Interviewer: The target is a YybH family protein from an unclassified Edaphobacter: MRTPRRKALNPAPLLLGLSLLLVATGCQPPPPDAAAVARAQADAEATLRQLDTDWLKTAAAKDIDGWVSFYAPDAAVLAPNEPIATDHTSIRRSVAGLLTLPSLFLTWHPTRVVISQAADMGYLYGGYTLTAKDEHGLPFTDNGKILEIWKKQSDGKWKCVADTWSSDLPVPTSPAPK

The starting design is a 65-residue minibinder: DEMSEEARRYMRQFLRAQAMYKAYYANRGGGDDDDEDDIRLRQSLFLYYFQARRMMNRFFLDDDA

Predicted starting complex, target first:
Amino acid sequence: MRTPRRKALNPAPLLLGLSLLLVATGCQPPPPDAAAVARAQADAEATLRQLDTDWLKTAAAKDIDGWVSFYAPDAAVLAPNEPIATDHTSIRRSVAGLLTLPSLFLTWHPTRVVISQAADMGYLYGGYTLTAKDEHGLPFTDNGKILEIWKKQSDGKWKCVADTWSSDLPVPTSPAPK
Amino acid sequence: DEMSEEARRYMRQFLRAQAMYKAYYANRGGGDDDDEDDIRLRQSLFLYYFQARRMMNRFFLDDDA
């Protein structure tokens, strides 16, 4: 692709061709080949799976600062039945509240990671299991699904930019008389 | 001073969730012999109450930070 000429070619000295130039008519860079795209996507997927594993370690350690550090500065956390948290102060309070459950054990497992063609964004979905005790000391199990959106930052590190989850437990109804 | 309409909605949601959860335990019969449907109800009631409590803590309280 060439821009329209705005000036006559300058004949001094030796201007060539019309030069111009050759070159190459239609000078767009070639697209990356499919193998290079696939390698970059595989590398990014491996990175996100490792980050998700490291993130889970902060939950086990009840490390609120460590947990929050996985979020980008502009991240949004969409917890069920809560307003969207859009700053690290609100996100930190949401995480701290979760980690107060007695006898908490939390794990999650990615099912699928999908990486953009440019390998600069990705999403991850999977399942979680949370076990704890309720306020009466009875066993509580919450199984559900996670969705995370990740973006490569300007420093090359990946951060989560959107995080949401949903429980497989039903919406509660009034208990039947016994 | 005046609580916003959004905050009043969350307060009502919390009070409802708490009432449902407490009513379940006031009427609960046996311990570990509940059937699967009773267990799922208890767990969904606690989850609903816990979510509403976390929301209240984010709106009105600054503990556990």

Where do they meet?

Designer: The binder's second helix lies across target L98, L101, F140 and L169, with polar contacts to E82, R93 and E135. Its first helix reaches target P83, H136 and P172. Every structure and effect here comes from a computed model of the interface, and none is measured.

Interviewer: Is R54K in the binder an upgrade?

Designer: Yes, a predicted upgrade, and it enters the parent sequence. On the second helix, lysine keeps arginine's salt bridge to target E82 and its hydrogen bonds to S94. It loses contact with L98 and rests against E82 and S94. Perhaps the slimmer positive side chain fits this polar spot more easily.

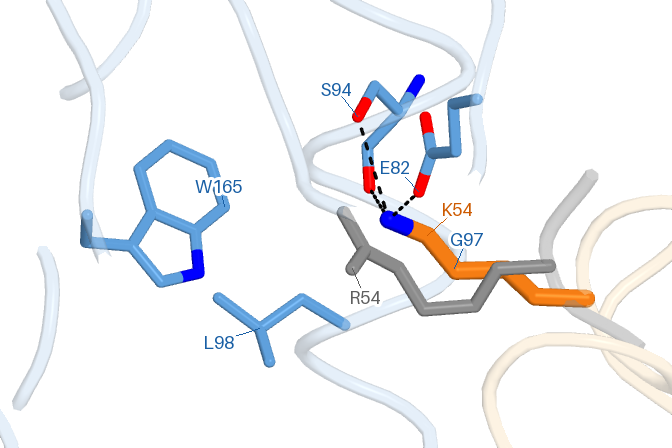
R54K near target E82, S94, G97 and L98, with the old side chain gray, the new one orange and the target's residues blue. The close-ups each come from a single predicted structure, whose polar contacts are dashed; a bond that most other predictions lack is treated as absent in the text.

Interviewer: Would the M20L variant bind more weakly than the parent sequence, or more strongly?

Designer: Probably neither; they are predicted to be roughly equal. On the first helix, methionine lies along target P172, T173 and P175, while leucine meets S174 instead. That stretch seems to accept either hydrophobic shape. M20 stays.

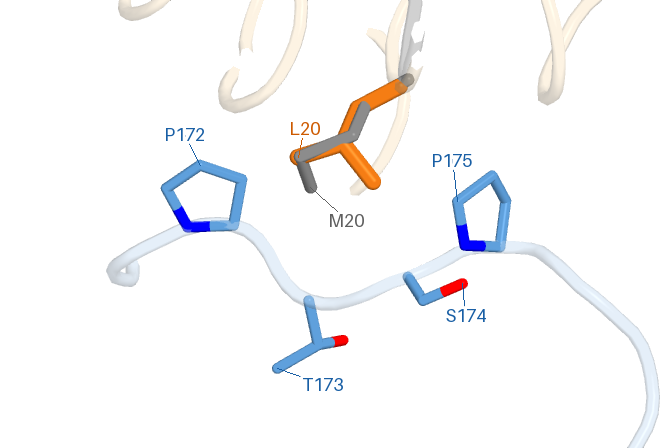
M20L beside target P172, T173, S174 and P175.

Interviewer: Evaluate the effect of A23K on affinity.

Designer: There is no discernible effect on predicted affinity, so alanine remains. Either residue at this first-helix position only grazes target P175, and lysine's charge finds no partner.

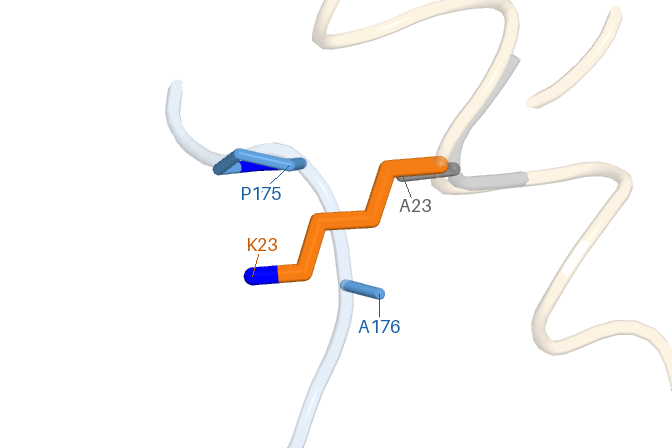
A23K with target P175 and A176.

Interviewer: After D34A, does the binder attach better than before?

Designer: No, it is expected to attach about as before. Neither residue at this binder loop position makes lasting contact with the target. Binder L45 picks up target P175, without evident benefit, and D34 stays.

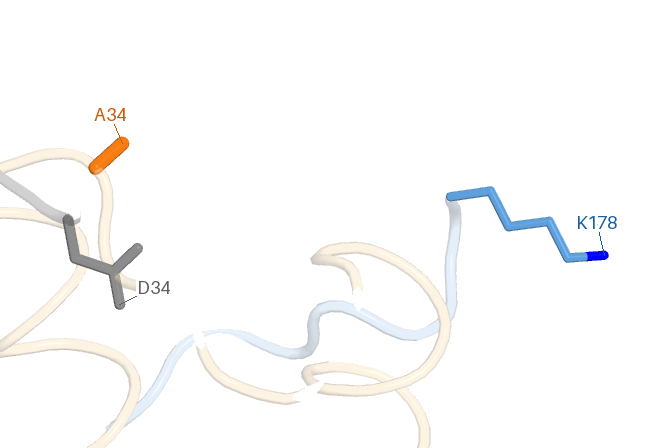
D34A with target K178.

Interviewer: What does L41E do to the strength of the complex?

Designer: Nothing notable in the model, so it is dropped. Leucine on the second helix brushes target P175, and glutamate brushes A176. A position so peripheral can apparently be either greasy or charged.

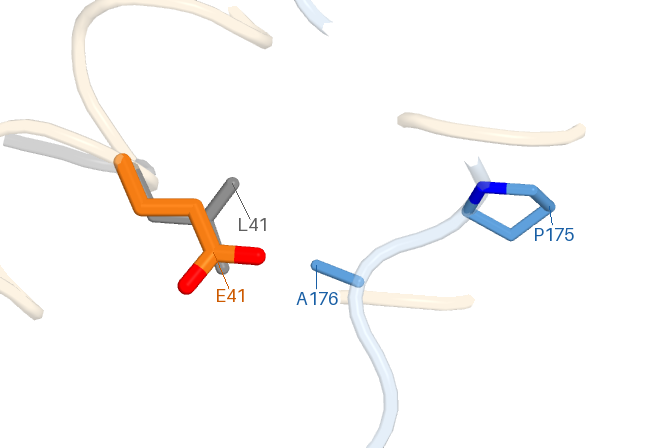
L41E near target P175 and A176.

Interviewer: Does Q43S weaken binding?

Designer: No, it is predicted to strengthen it, and it joins the parent sequence. This second-helix serine keeps glutamine's hydrogen bond to the target T141 backbone and its contacts with F140 and L169, though it no longer leans on T141. Binder Y21 and Y25 settle against target D134, while binder S44, L47 and F50 lose contact with target P172, F140 and L98, respectively. The shorter side chain may let the binder reseat without sacrificing the hydrogen bond.

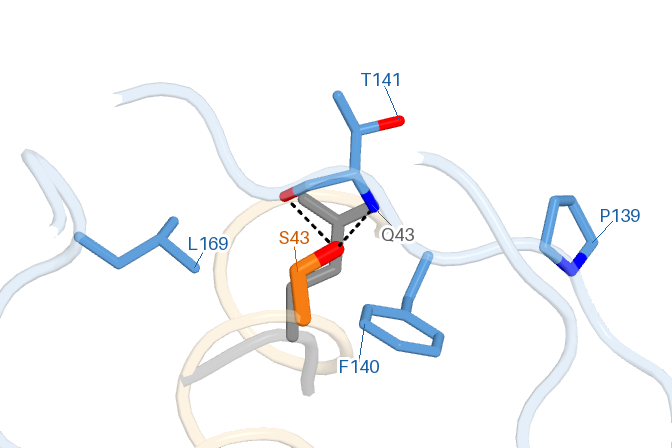
Q43S among target P139, F140, T141 and L169.

Interviewer: Is S43K an upgrade?

Designer: No, a large predicted downgrade, so serine stays. Lysine still reaches target F140 and L169 and adds contact with T141, but the backbone hydrogen bond disappears. The neighboring contacts largely revert to the glutamine arrangement, and binder Y21 loses its bond to the target E135 backbone. Glutamine is long too, so length alone seems an incomplete explanation. The missing bond and a charge beside hydrophobic residues are plausible costs.

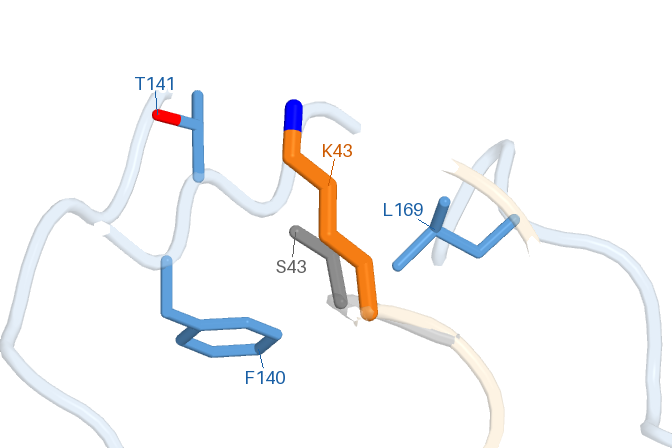
S43K with target F140, T141 and L169.

Interviewer: Would the M55G variant bind more weakly or more strongly?

Designer: More strongly, the model suggests, and it becomes the parent sequence. Methionine on the second helix presses against target E82 and P83, whereas glycine only skims that loop. Binder Y10 now contacts target N81 and E82, and binder Q13 hydrogen-bonds to the N81 backbone. An unfavorable approach between binder R58 and target R93, both positive, also disappears. Glycine usually destabilizes helices, but here the freed space may let the first helix reach the loop.

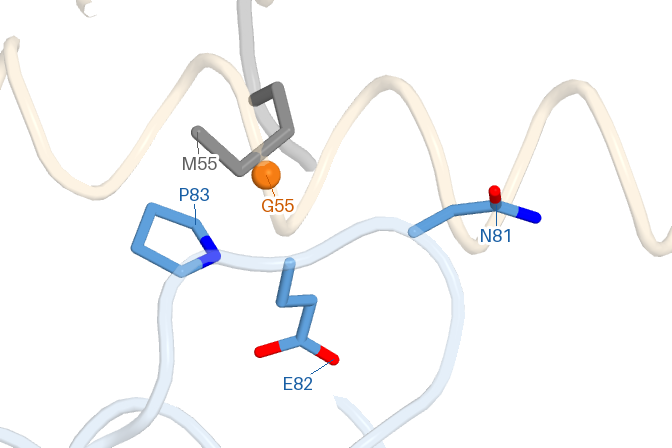
M55G facing target N81, E82 and P83.

Interviewer: How does R42M affect affinity?

Designer: Predicted affinity falls sharply, and R42 stays. On the second helix, arginine rests on target L138 and hydrogen-bonds to the P139 backbone. Methionine's side chain cannot donate that bond, which may explain the loss. The model cannot place this variant reliably, so its contacts are unknown.

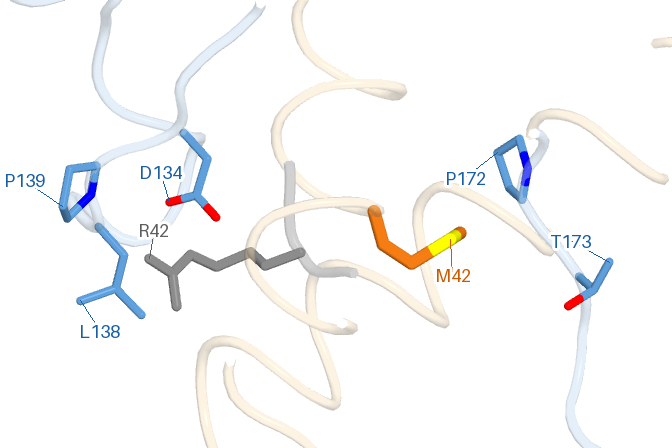
R42M overlaid on the parent's pose, near target D134, L138 and P139.

Interviewer: With E6D, does the binder attach any better?

Designer: No, about as before in the prediction. Glutamate on the first helix has only a glancing contact with target P83, and the shorter aspartate has no persistent one. Little seems to be at stake, and E6 is retained.

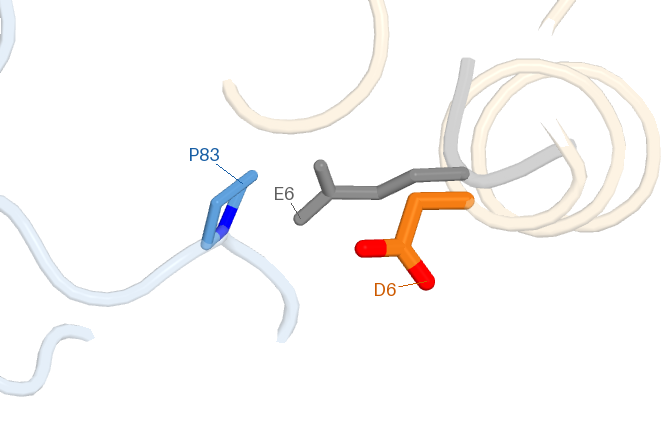
E6D near target P83.

Interviewer: What does A65E do to the strength of the complex?

Designer: Nothing notable is predicted, so alanine stays. This is the end of the binder's tail, where neither side chain holds on to the target.

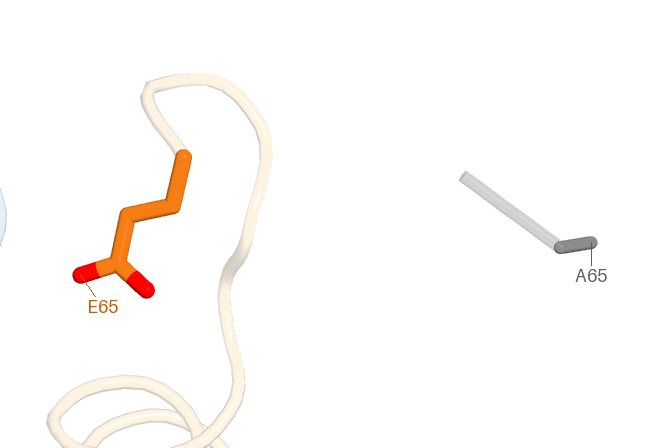
A65E, with the old binder overlaid on the new pose and no target residue close enough to draw.

Interviewer: Does L61F weaken binding?

Designer: No, modelled binding looks unaffected. Both residues lie against target R93 from the binder's tail. An aromatic ring can stack with arginine, but it brings no apparent advantage here, and leucine remains.

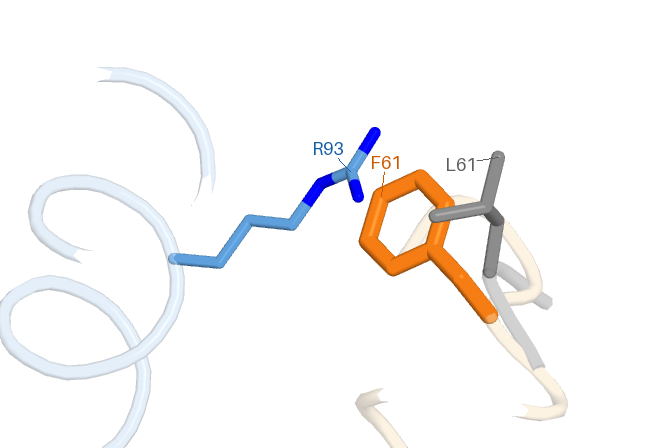
L61F beside target R93.

Interviewer: Is F46Y an upgrade?

Designer: No, more of a predicted sidegrade, so phenylalanine stays. Both rings contact target D134 and F140 from the second helix. Tyrosine trades L101 for E135, and its hydroxyl gains no hydrogen bond to the target, which may be why it comes out even.

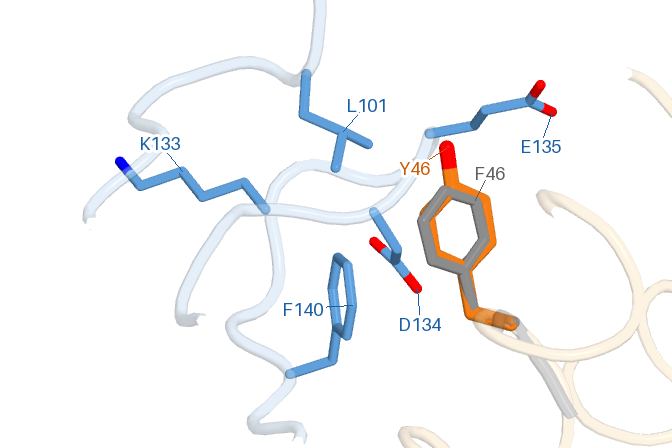
F46Y among target L101, D134, E135 and F140.

Interviewer: Would the Y25M variant bind more weakly or more strongly?

Designer: Probably neither; the predictions are roughly equal. Tyrosine on the first helix hydrogen-bonds to target D134 and touches H136 and L138, while methionine keeps only H136. Binder Y21 loosens its hold on target D134 and E135, and binder S43 loses its bond to T141, although binder K54 gains contact with target G97. The contacts don't explain why so much loss costs so little, and they caution against treating the S43 bond as indispensable. Y25 stays.

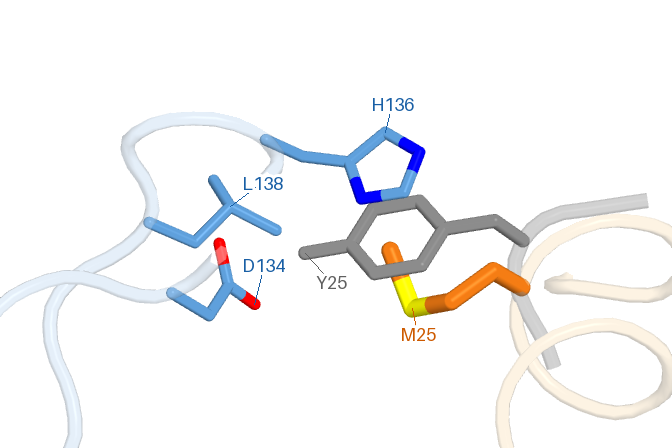
Y25M with target D134, H136 and L138.

Interviewer: Evaluate the effect of A52S on affinity.

Designer: Predicted affinity drops steeply, so alanine is kept. It sits on the second helix, just brushing target N81, and the serine variant yields no trustworthy bound arrangement. That faint contact doesn't account for the loss. Serine might disturb the helix or the binder's own packing, but that is conjecture.

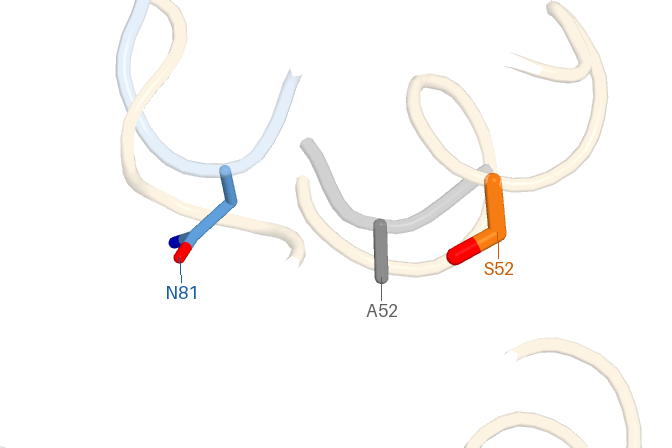
A52S overlaid on the parent's pose, near target N81.

Interviewer: Which design comes out best overall?

Designer: R54K+Q43S+M55G, which has a confidently modelled interface and is predicted to bind far better than the start: DEMSEEARRYMRQFLRAQAMYKAYYANRGGGDDDDEDDIRLRSSLFLYYFQARKGMNRFFLDDDA

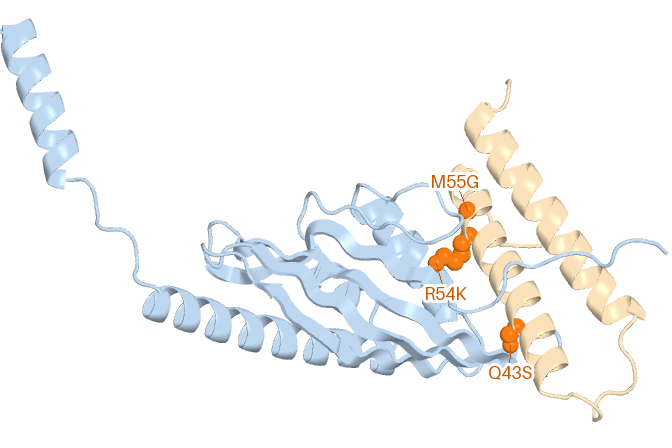
The whole final complex, with the target pale blue, the binder pale orange and the side chains that differ from the start as orange spheres.

Interviewer: What does this target want from a binder?

Designer: The predictions favor a hydrophobic helical face, with binder F46, L47 and F50 covering target L98, L101, F140 and L169. Polar contacts surround it: binder R42 and S43 bond to the target backbone at P139 and T141, binder Y21 and Y25 meet target D134 and H136, and binder R53 pairs with target E135. Binder K54 and R58 supply positive charge for target E82. Several of these positions go unvaried, so their roles rest on modelled contacts alone.

On the binder, the predictions prefer lysine to arginine at 54, a small hydrogen-bonding residue at 43, and glycine at 55, where it seems to make room for Y10 and Q13 at the target's N81 loop. They argue against lysine at 43, methionine at 42 and serine at 52, and show little to gain from the substitutions at the fringes and tail.